Student: The target is a type II toxin-antitoxin system HicA family toxin from Hymenobacteraceae.

Target sequence: MSNYRWKSPMTSKEVIKELNRNGWDFVSQKGSHKKYRKNGINCIVADHGNNNIPTGTLNSIKKSVSLAESKGEK

Starting binder: LSEEVKEKILNKLEKMKGMDFAEFLDFILDDEDENEVVNKVMEELMTKYDDRIDDIEDEYYNNPEENHDEFIDLIDEMIEDVEGM

Backbone model:
């Protein structure tokens, strides 16, 4: 069972920690942008450490995570 | 930068200009060339434009159905940088 500790706002470091805790695999990186994958779904996070992720971007990450977790429940 | 390397990079940038922003970001993170100089330049461009990419990304996800001229401007600036290398 996956367990994500979402909040608003949320830092890059906190999002990456949630992905790592929930079994996302690191795929690639250019600059600060890191690509993670789980259940065939990609999730891209700009790693700016303790800086907050903008709201639109955080919402997109949450949607990708939700899609990946729904595919994995079968 | 050799003319061969410039041409490879410019071809990649023109291809990405035809994508929407989400396709661009997904493509550029997977893109690898057998020539490591090409890969190094692509890494430098992503680093140089990191903050601007973040701004475009947030605007895109807030309004994905709108025209995003700022993305085209970003790619055009990358093209100009490479042409000057």
């Amino acid at each position: 069972m996956s367990n994500y500790r979402w909040k608003s706002p949320m830092t890059s470091k906190e999002v990456i920690k949630e992905l790592n805790r929930n079994g996302w695999d690191f795929v690639s990186q250019k600059g600060s942008h890191k690509k993670y994958r789980k259940n065939g779904i990609n999730c891209i996070v700009a790693d700016h450490g303790n800086n907050n992720i903008p709201t639109g971007t955080l919402n997109s990450i949450k949607k990708s995570v939700s899609l990946a977790e729904s595919k994995g429940e079968k | 930068l050799s003319e061969e390397v410039k041409e490879k990079i410019l071809n990649k940038l023109e291809k990405m200009k035809g994508m929407d922003f989400a396709e661009f970001l997904d493509f550029i993170l997977d893109d690898e060339d057998e020539n490591e100089v090409v890969n190094k330049v692509m890494e430098e461009l992503m680093t140089k434009y990191d903050d601007r990419i973040d701004d475009i990304e947030d605007e895109y996800y807030n309004n994905p159905e709108e025209n995003h001229d700022e993305f085209i401007d970003l790619i055009d600036e990358m093209i100009e940088d490479v042409e000057g290398m």

Tutor: Every structure and outcome here is a computed prediction rather than a measurement.

Student: The first step makes two swaps in the binder, M46→Y and E57→A. What is your best estimate of their effect on binding?

Tutor: They weaken it greatly, by this estimate. In the binder's third helix, M46 rests against target K30, while E57 hydrogen-bonds to target H33 and touches T57. Tyrosine is bulkier and stiffer than methionine, and alanine cannot make that bond. No reliable bound structure emerges, and either swap could be responsible. The starting design remains the template.

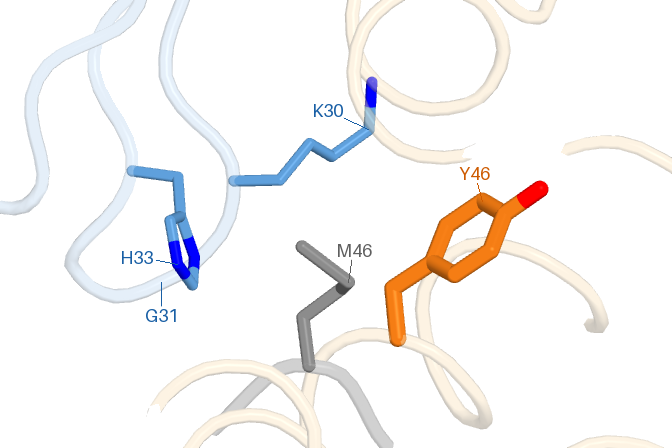
M46→Y beside target K30, G31 and H33, with the old side chain gray, the new one orange and target residues blue. Throughout, dashed lines are the polar contacts of just the one model drawn; the text counts only contacts that most of the models share.

Student: Do D31→P and N39→D together damage binding?

Tutor: They don't; predicted binding improves. In a binder loop, position 31 trades a backbone hydrogen bond to target K30 for proline's contact with V27. In the third helix, N39 has no steady partner, but the negatively charged D39 forms a salt bridge to target K30. Binder M42 also meets that lysine, while binder D50 and D54 lose hydrogen bonds to target H33. The salt bridge plausibly helps, though neither swap is tested alone. Both enter the template.

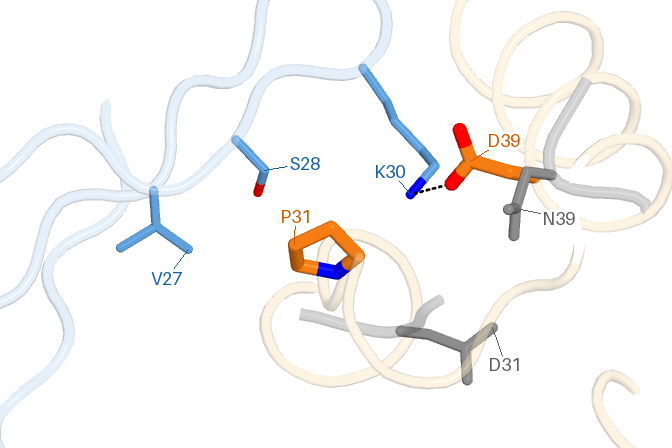
D31→P and N39→D near target V27, S28 and K30, with the old binder laid onto the new pose.

Student: Is D54→H a gain-of-affinity swap?

Tutor: No, it reduces predicted affinity. Binder D54, in the third helix, hydrogen-bonds to target H48. Histidine still touches H48, reaches A46 and bonds to S32 instead. Those contacts apparently fail to make up for the aspartate's bond in this setting, so the template keeps D54.

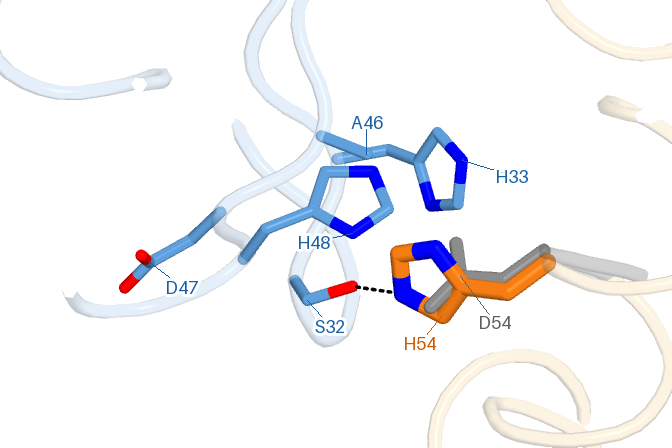
D54→H among target S32, H33, A46, D47 and H48.

Student: Would a variant with E70→D and G84→A be a stronger or a weaker candidate?

Tutor: Neither; it is predicted to be about equivalent. Both positions lie in the binder's fourth helix, with no lasting target contact before or after, which probably explains the indifference. Neither swap is kept.

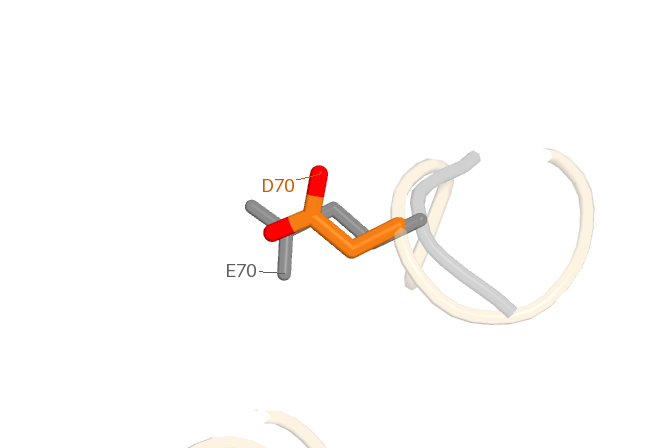
E70→D, with no target residue close enough to be drawn.

Student: Would you estimate that E43→D strengthens, weakens or preserves binding?

Tutor: It roughly preserves it, by this estimate. Binder E43, in the third helix, lies against target K30 and hydrogen-bonds to the backbone of G31. The shorter aspartate keeps the charge and both contacts, so either acid seems to serve. The template stays as it is.

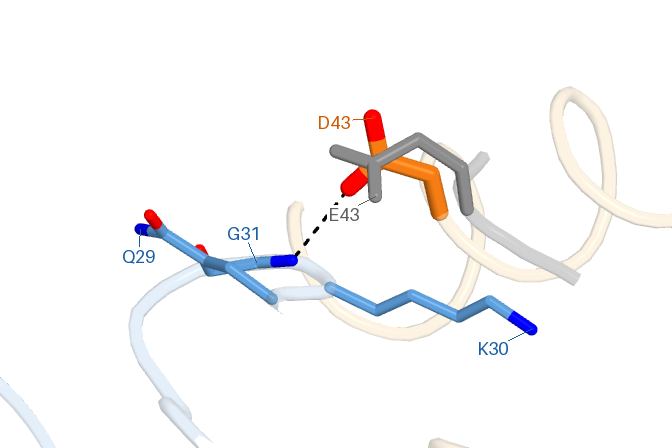
E43→D beside target Q29, K30 and G31.

Student: Assess whether D50→Y with E57→S damages binding.

Tutor: It does; predicted binding suffers badly, and the binder finds no convincing placement. In the template's third helix, D50 hydrogen-bonds to target S32, including its backbone, and E57 to target H33. A large ring may not fit the first site, and serine may fall short at the second. I can't separate their effects, and both are dropped.

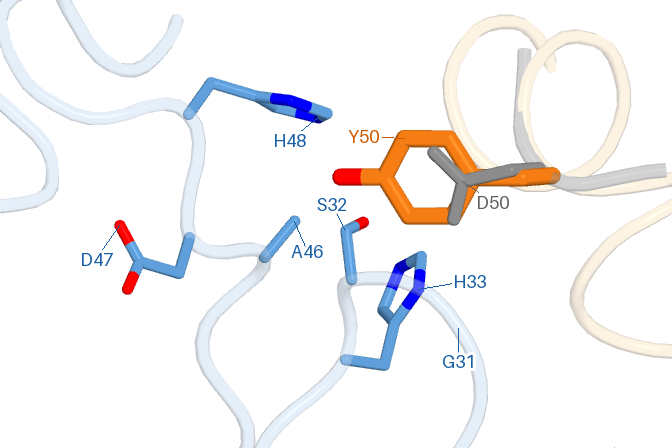
D50→Y near target S32, H33 and H48, with the variant laid onto the earlier design's pose.

Student: Does L25→N with D54→P bring a gain in affinity?

Tutor: No, predicted affinity falls sharply, with no trustworthy complex. L25, in the binder's second helix, nestles against target H33 and I44, and asparagine offers less nonpolar surface for that. Proline removes the side chain that bonds to target H48 and tends to disrupt helices. Either could be costly, and the template takes neither.

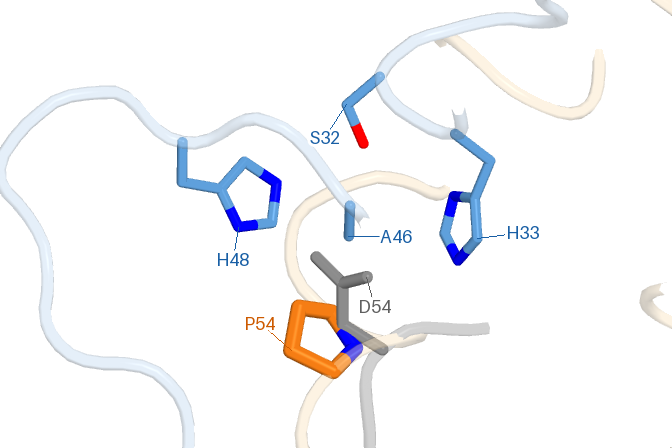
D54→P near target S32, H33, A46 and H48.

Student: Would D54→Y with N62→S make a stronger or a weaker candidate?

Tutor: Weaker, the prediction suggests. Tyrosine spreads over target A46, H48 and P54 and hydrogen-bonds to the backbone of N52. It gives up the aspartate's bond to H48, although binder D50 picks one up. Position 62, further along the same helix, only grazes target G56 either way. That makes the tyrosine the likelier cause, without proving it. The template is unchanged.

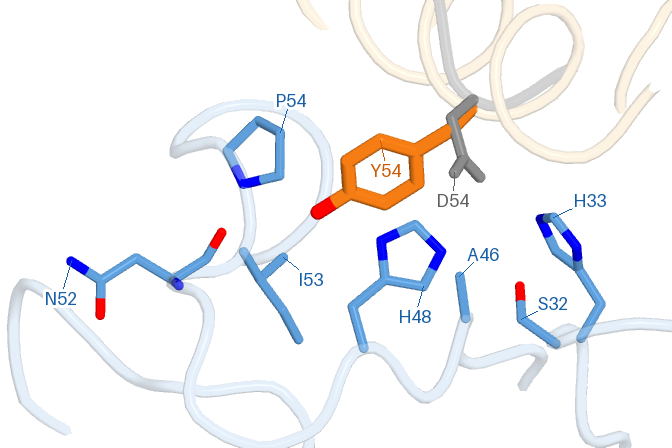
D54→Y among target residues including A46, H48, N52 and P54.

Student: What is your estimate for D26→M: does it strengthen, weaken or preserve binding?

Tutor: It weakens it greatly, by this estimate. From the binder's second helix, D26 makes a salt bridge and a backbone hydrogen bond with target K35, and also bonds to N42. Methionine merely leans against target N42 and I44, and binder L25 loses touch with I44. This spot appears to need charge pairing and polar bonds, so D26 stays.

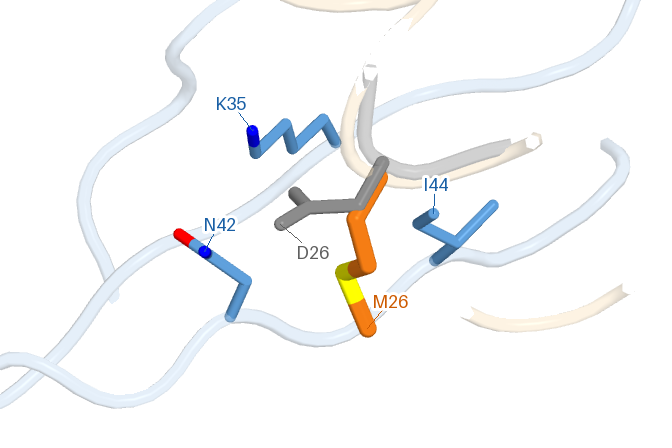
D26→M beside target K35, N42 and I44.

Student: Do L29→F, E43→D and M46→R together damage binding?

Tutor: They do; predicted binding suffers heavily, and no dependable pose remains. L29, in the binder's second helix, fits among target Q29, K30, H33, K35 and I44, where phenylalanine may be too broad. Binder M46 touches target K30 and H33, and arginine would bring positive charge beside that lysine. E43→D is tolerated alone, so suspicion falls on the other two. None is carried forward.

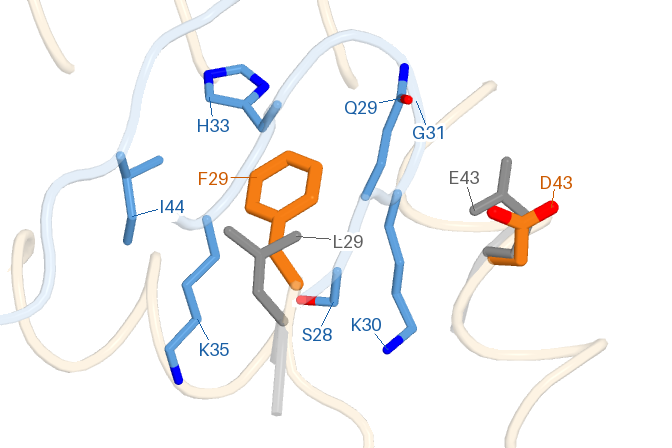
L29→F and E43→D near target K30, G31, H33, K35 and I44, with the variant laid onto the earlier design's pose.

Student: Does Y61→L raise affinity?

Tutor: No, it lowers predicted affinity. Binder Y61, in the third helix, covers G56, T57 and S60 on a target helix. Leucine keeps the last two but loses G56. Glycine has no side chain and leaves the backbone exposed, which may suit a flat ring better than a branched chain. Y61 stays.

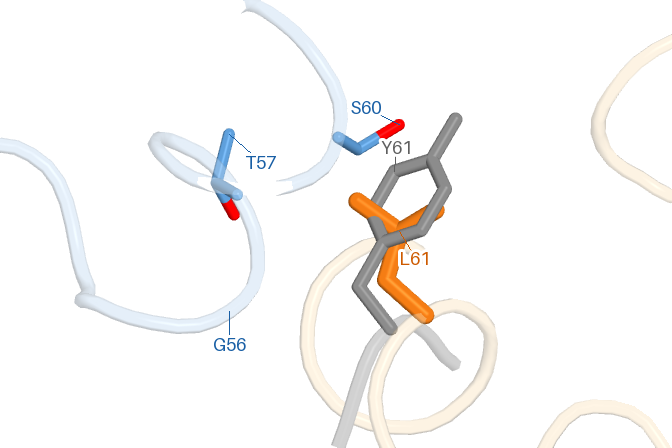
Y61→L against target G56, T57 and S60.

Student: Would the L25→E variant be a stronger or a weaker candidate?

Tutor: Weaker, as modelled. Glutamate still touches target I44 and turns leucine's packing against H33 into a hydrogen bond. Meanwhile binder E57 loses its bond to that histidine, and binder D54 gains one. A charge beside the nonpolar I44 may be costly, and the acids may compete for H33. The template keeps leucine.

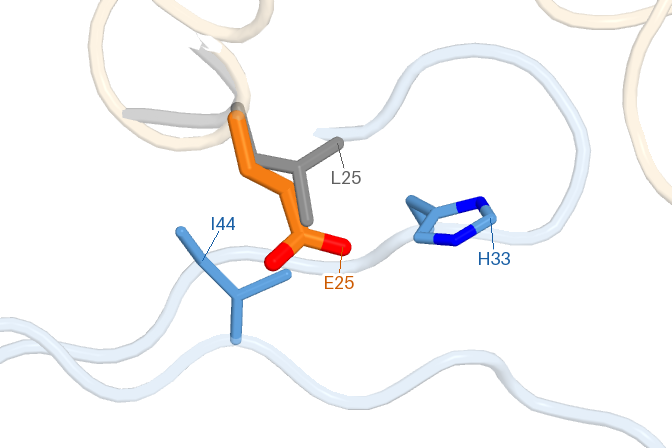
L25→E beside target H33 and I44.

Student: By your estimate, does L29→R strengthen, weaken or preserve binding?

Tutor: It weakens it greatly, and the prediction yields no credible complex. Leucine sits snugly among several target side chains while its backbone bonds to target S28. Arginine would put a long, positive side chain between target K30 and K35, probably spoiling both fit and charge balance. L29 remains.

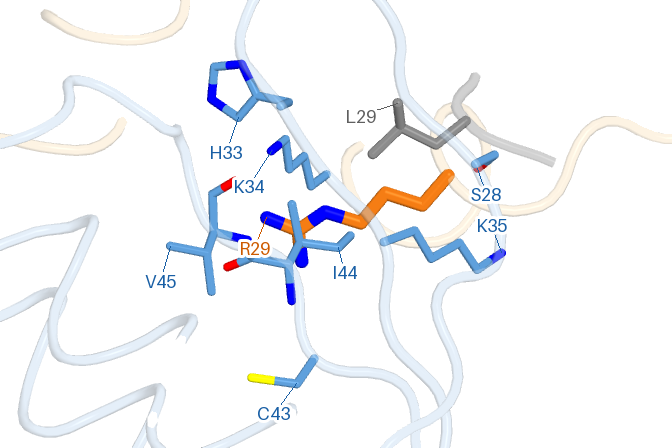
L29→R near target S28, H33, K35 and I44, with the variant laid onto the earlier design's pose.

Student: Assess whether D30→A damages binding.

Tutor: It does; predicted binding suffers. This binder loop position only brushes target K30 and K35 with either side chain, so direct contacts don't explain the loss. The aspartate may attract those lysines from a distance or help shape the loop. It stays in the template.

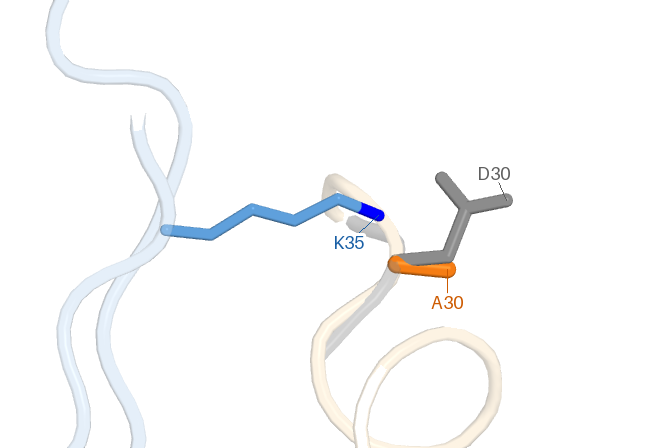
D30→A near target K35.

Student: Is L25→W a gain-of-affinity swap?

Tutor: No, it reduces predicted affinity by a large margin. Tryptophan touches target H33 and I44 just as leucine does, but its neighbours pay: binder M46 and I53 lose contact with H33, and binder D26 loses its backbone bond to target K35. The bulky ring seems to push the surfaces apart. Leucine is retained.

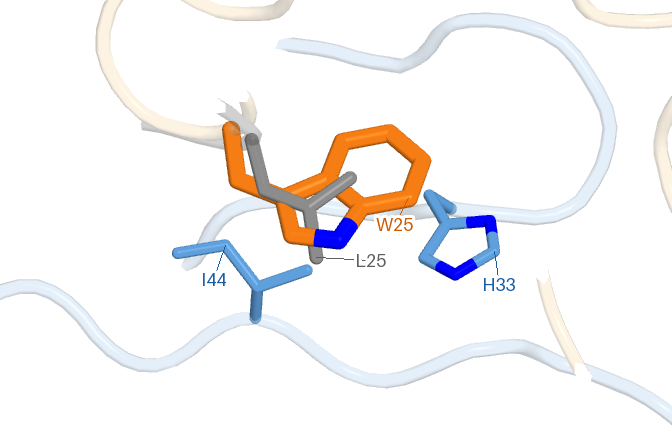
L25→W against target H33 and I44.

Student: Would E57→D give a stronger or a weaker candidate?

Tutor: Much weaker, going by the prediction. The shorter acid loses the hydrogen bond to target H33 and only skims target T57. Binder D50 and D54 bond to H33 instead, but binder L25 comes away from both H33 and I44. Since the charge is unchanged, reach seems to matter, which also fits the steps that put alanine or serine here. E57 stays.

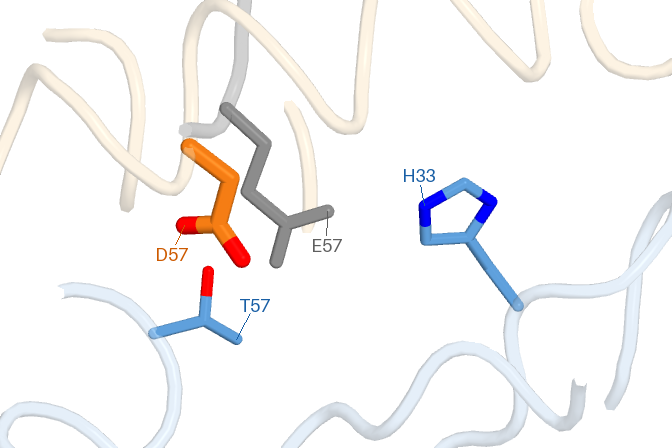
E57→D near target H33 and T57.

Student: Could you estimate whether D58→T strengthens, weakens or preserves binding?

Tutor: It strengthens it, by this estimate. Position 58, in the binder's third helix, touches target P54 before and after, so the contacts offer no clear explanation. An uncharged side chain with a methyl group may suit proline's nonpolar ring better than an acid does. T58 joins the template.

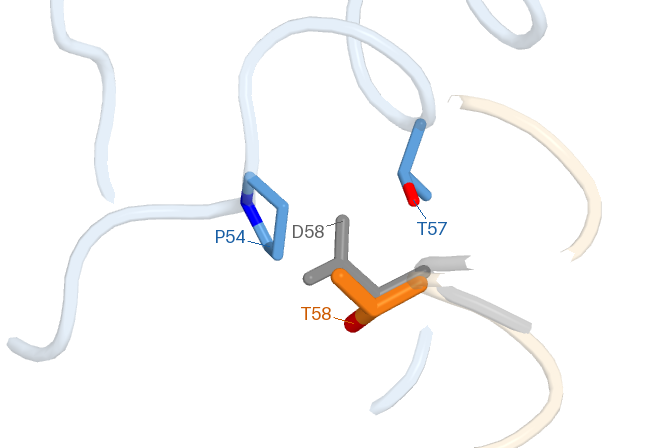
D58→T beside target P54 and T57.

Student: Do E43→D, D54→H and Y60→F together damage binding?

Tutor: They don't; predicted binding improves. D43 stays against target K30 and makes a hydrogen bond to the G31 backbone that E43 lacks in the current template. Binder H54 gives up its predecessor's bond to target H48 but lies against both H48 and P54, while binder D50 bonds to H48. Position 60, in the same binder helix, has no steady target contact either way.

On the earlier template, E43→D alone is neutral and D54→H alone is unfavorable. Their company, including T58, may change their effect, but no single swap can take the credit. All three are kept.

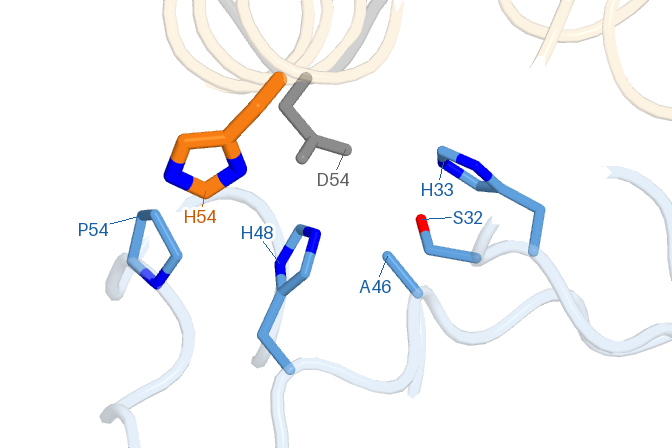
D54→H among target S32, H33, A46, H48 and P54.

Student: Which design comes out best overall?

Tutor: This last one, which carries D31→P, N39→D, E43→D, D54→H, D58→T and Y60→F. It is predicted to bind far better than the starting design, with a confidently modelled interface.

Final binder: LSEEVKEKILNKLEKMKGMDFAEFLDFILDPEDENEVVDKVMDELMTKYDDRIHDIETEFYNNPEENHDEFIDLIDEMIEDVEGM

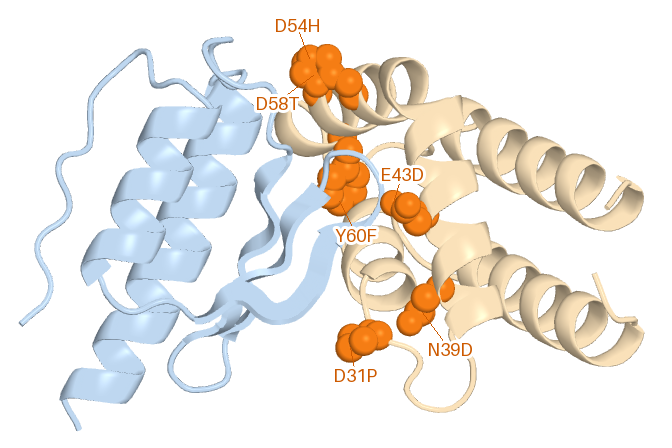
The whole final complex, with the target pale blue, the binder pale orange and side chains that differ from the start as orange spheres.

Student: So what does this target want from a binder?

Tutor: The predictions favor moderately sized nonpolar side chains against the target's strands, with acids placed around them. Binder L25 and L29 cover target H33 and I44, while M42 and M46 lie along target K30. The target's lysines are met by binder D26 and D30 at K35, and by D39 and either acid at position 43 near K30.

Further along the binder's third helix, the predictions favor D50 bonding to target S32 and H48, a full-length glutamate at 57 reaching H33, threonine at 58 against target P54, and tyrosine at 61 over target G56. Position 54 depends on context, with histidine favored only in the final combination.

They argue against charge or extra bulk at binder position 25, arginine at 29, removing the acids at 26 or 30, shortening 57, and replacing the ring at 61 with leucine.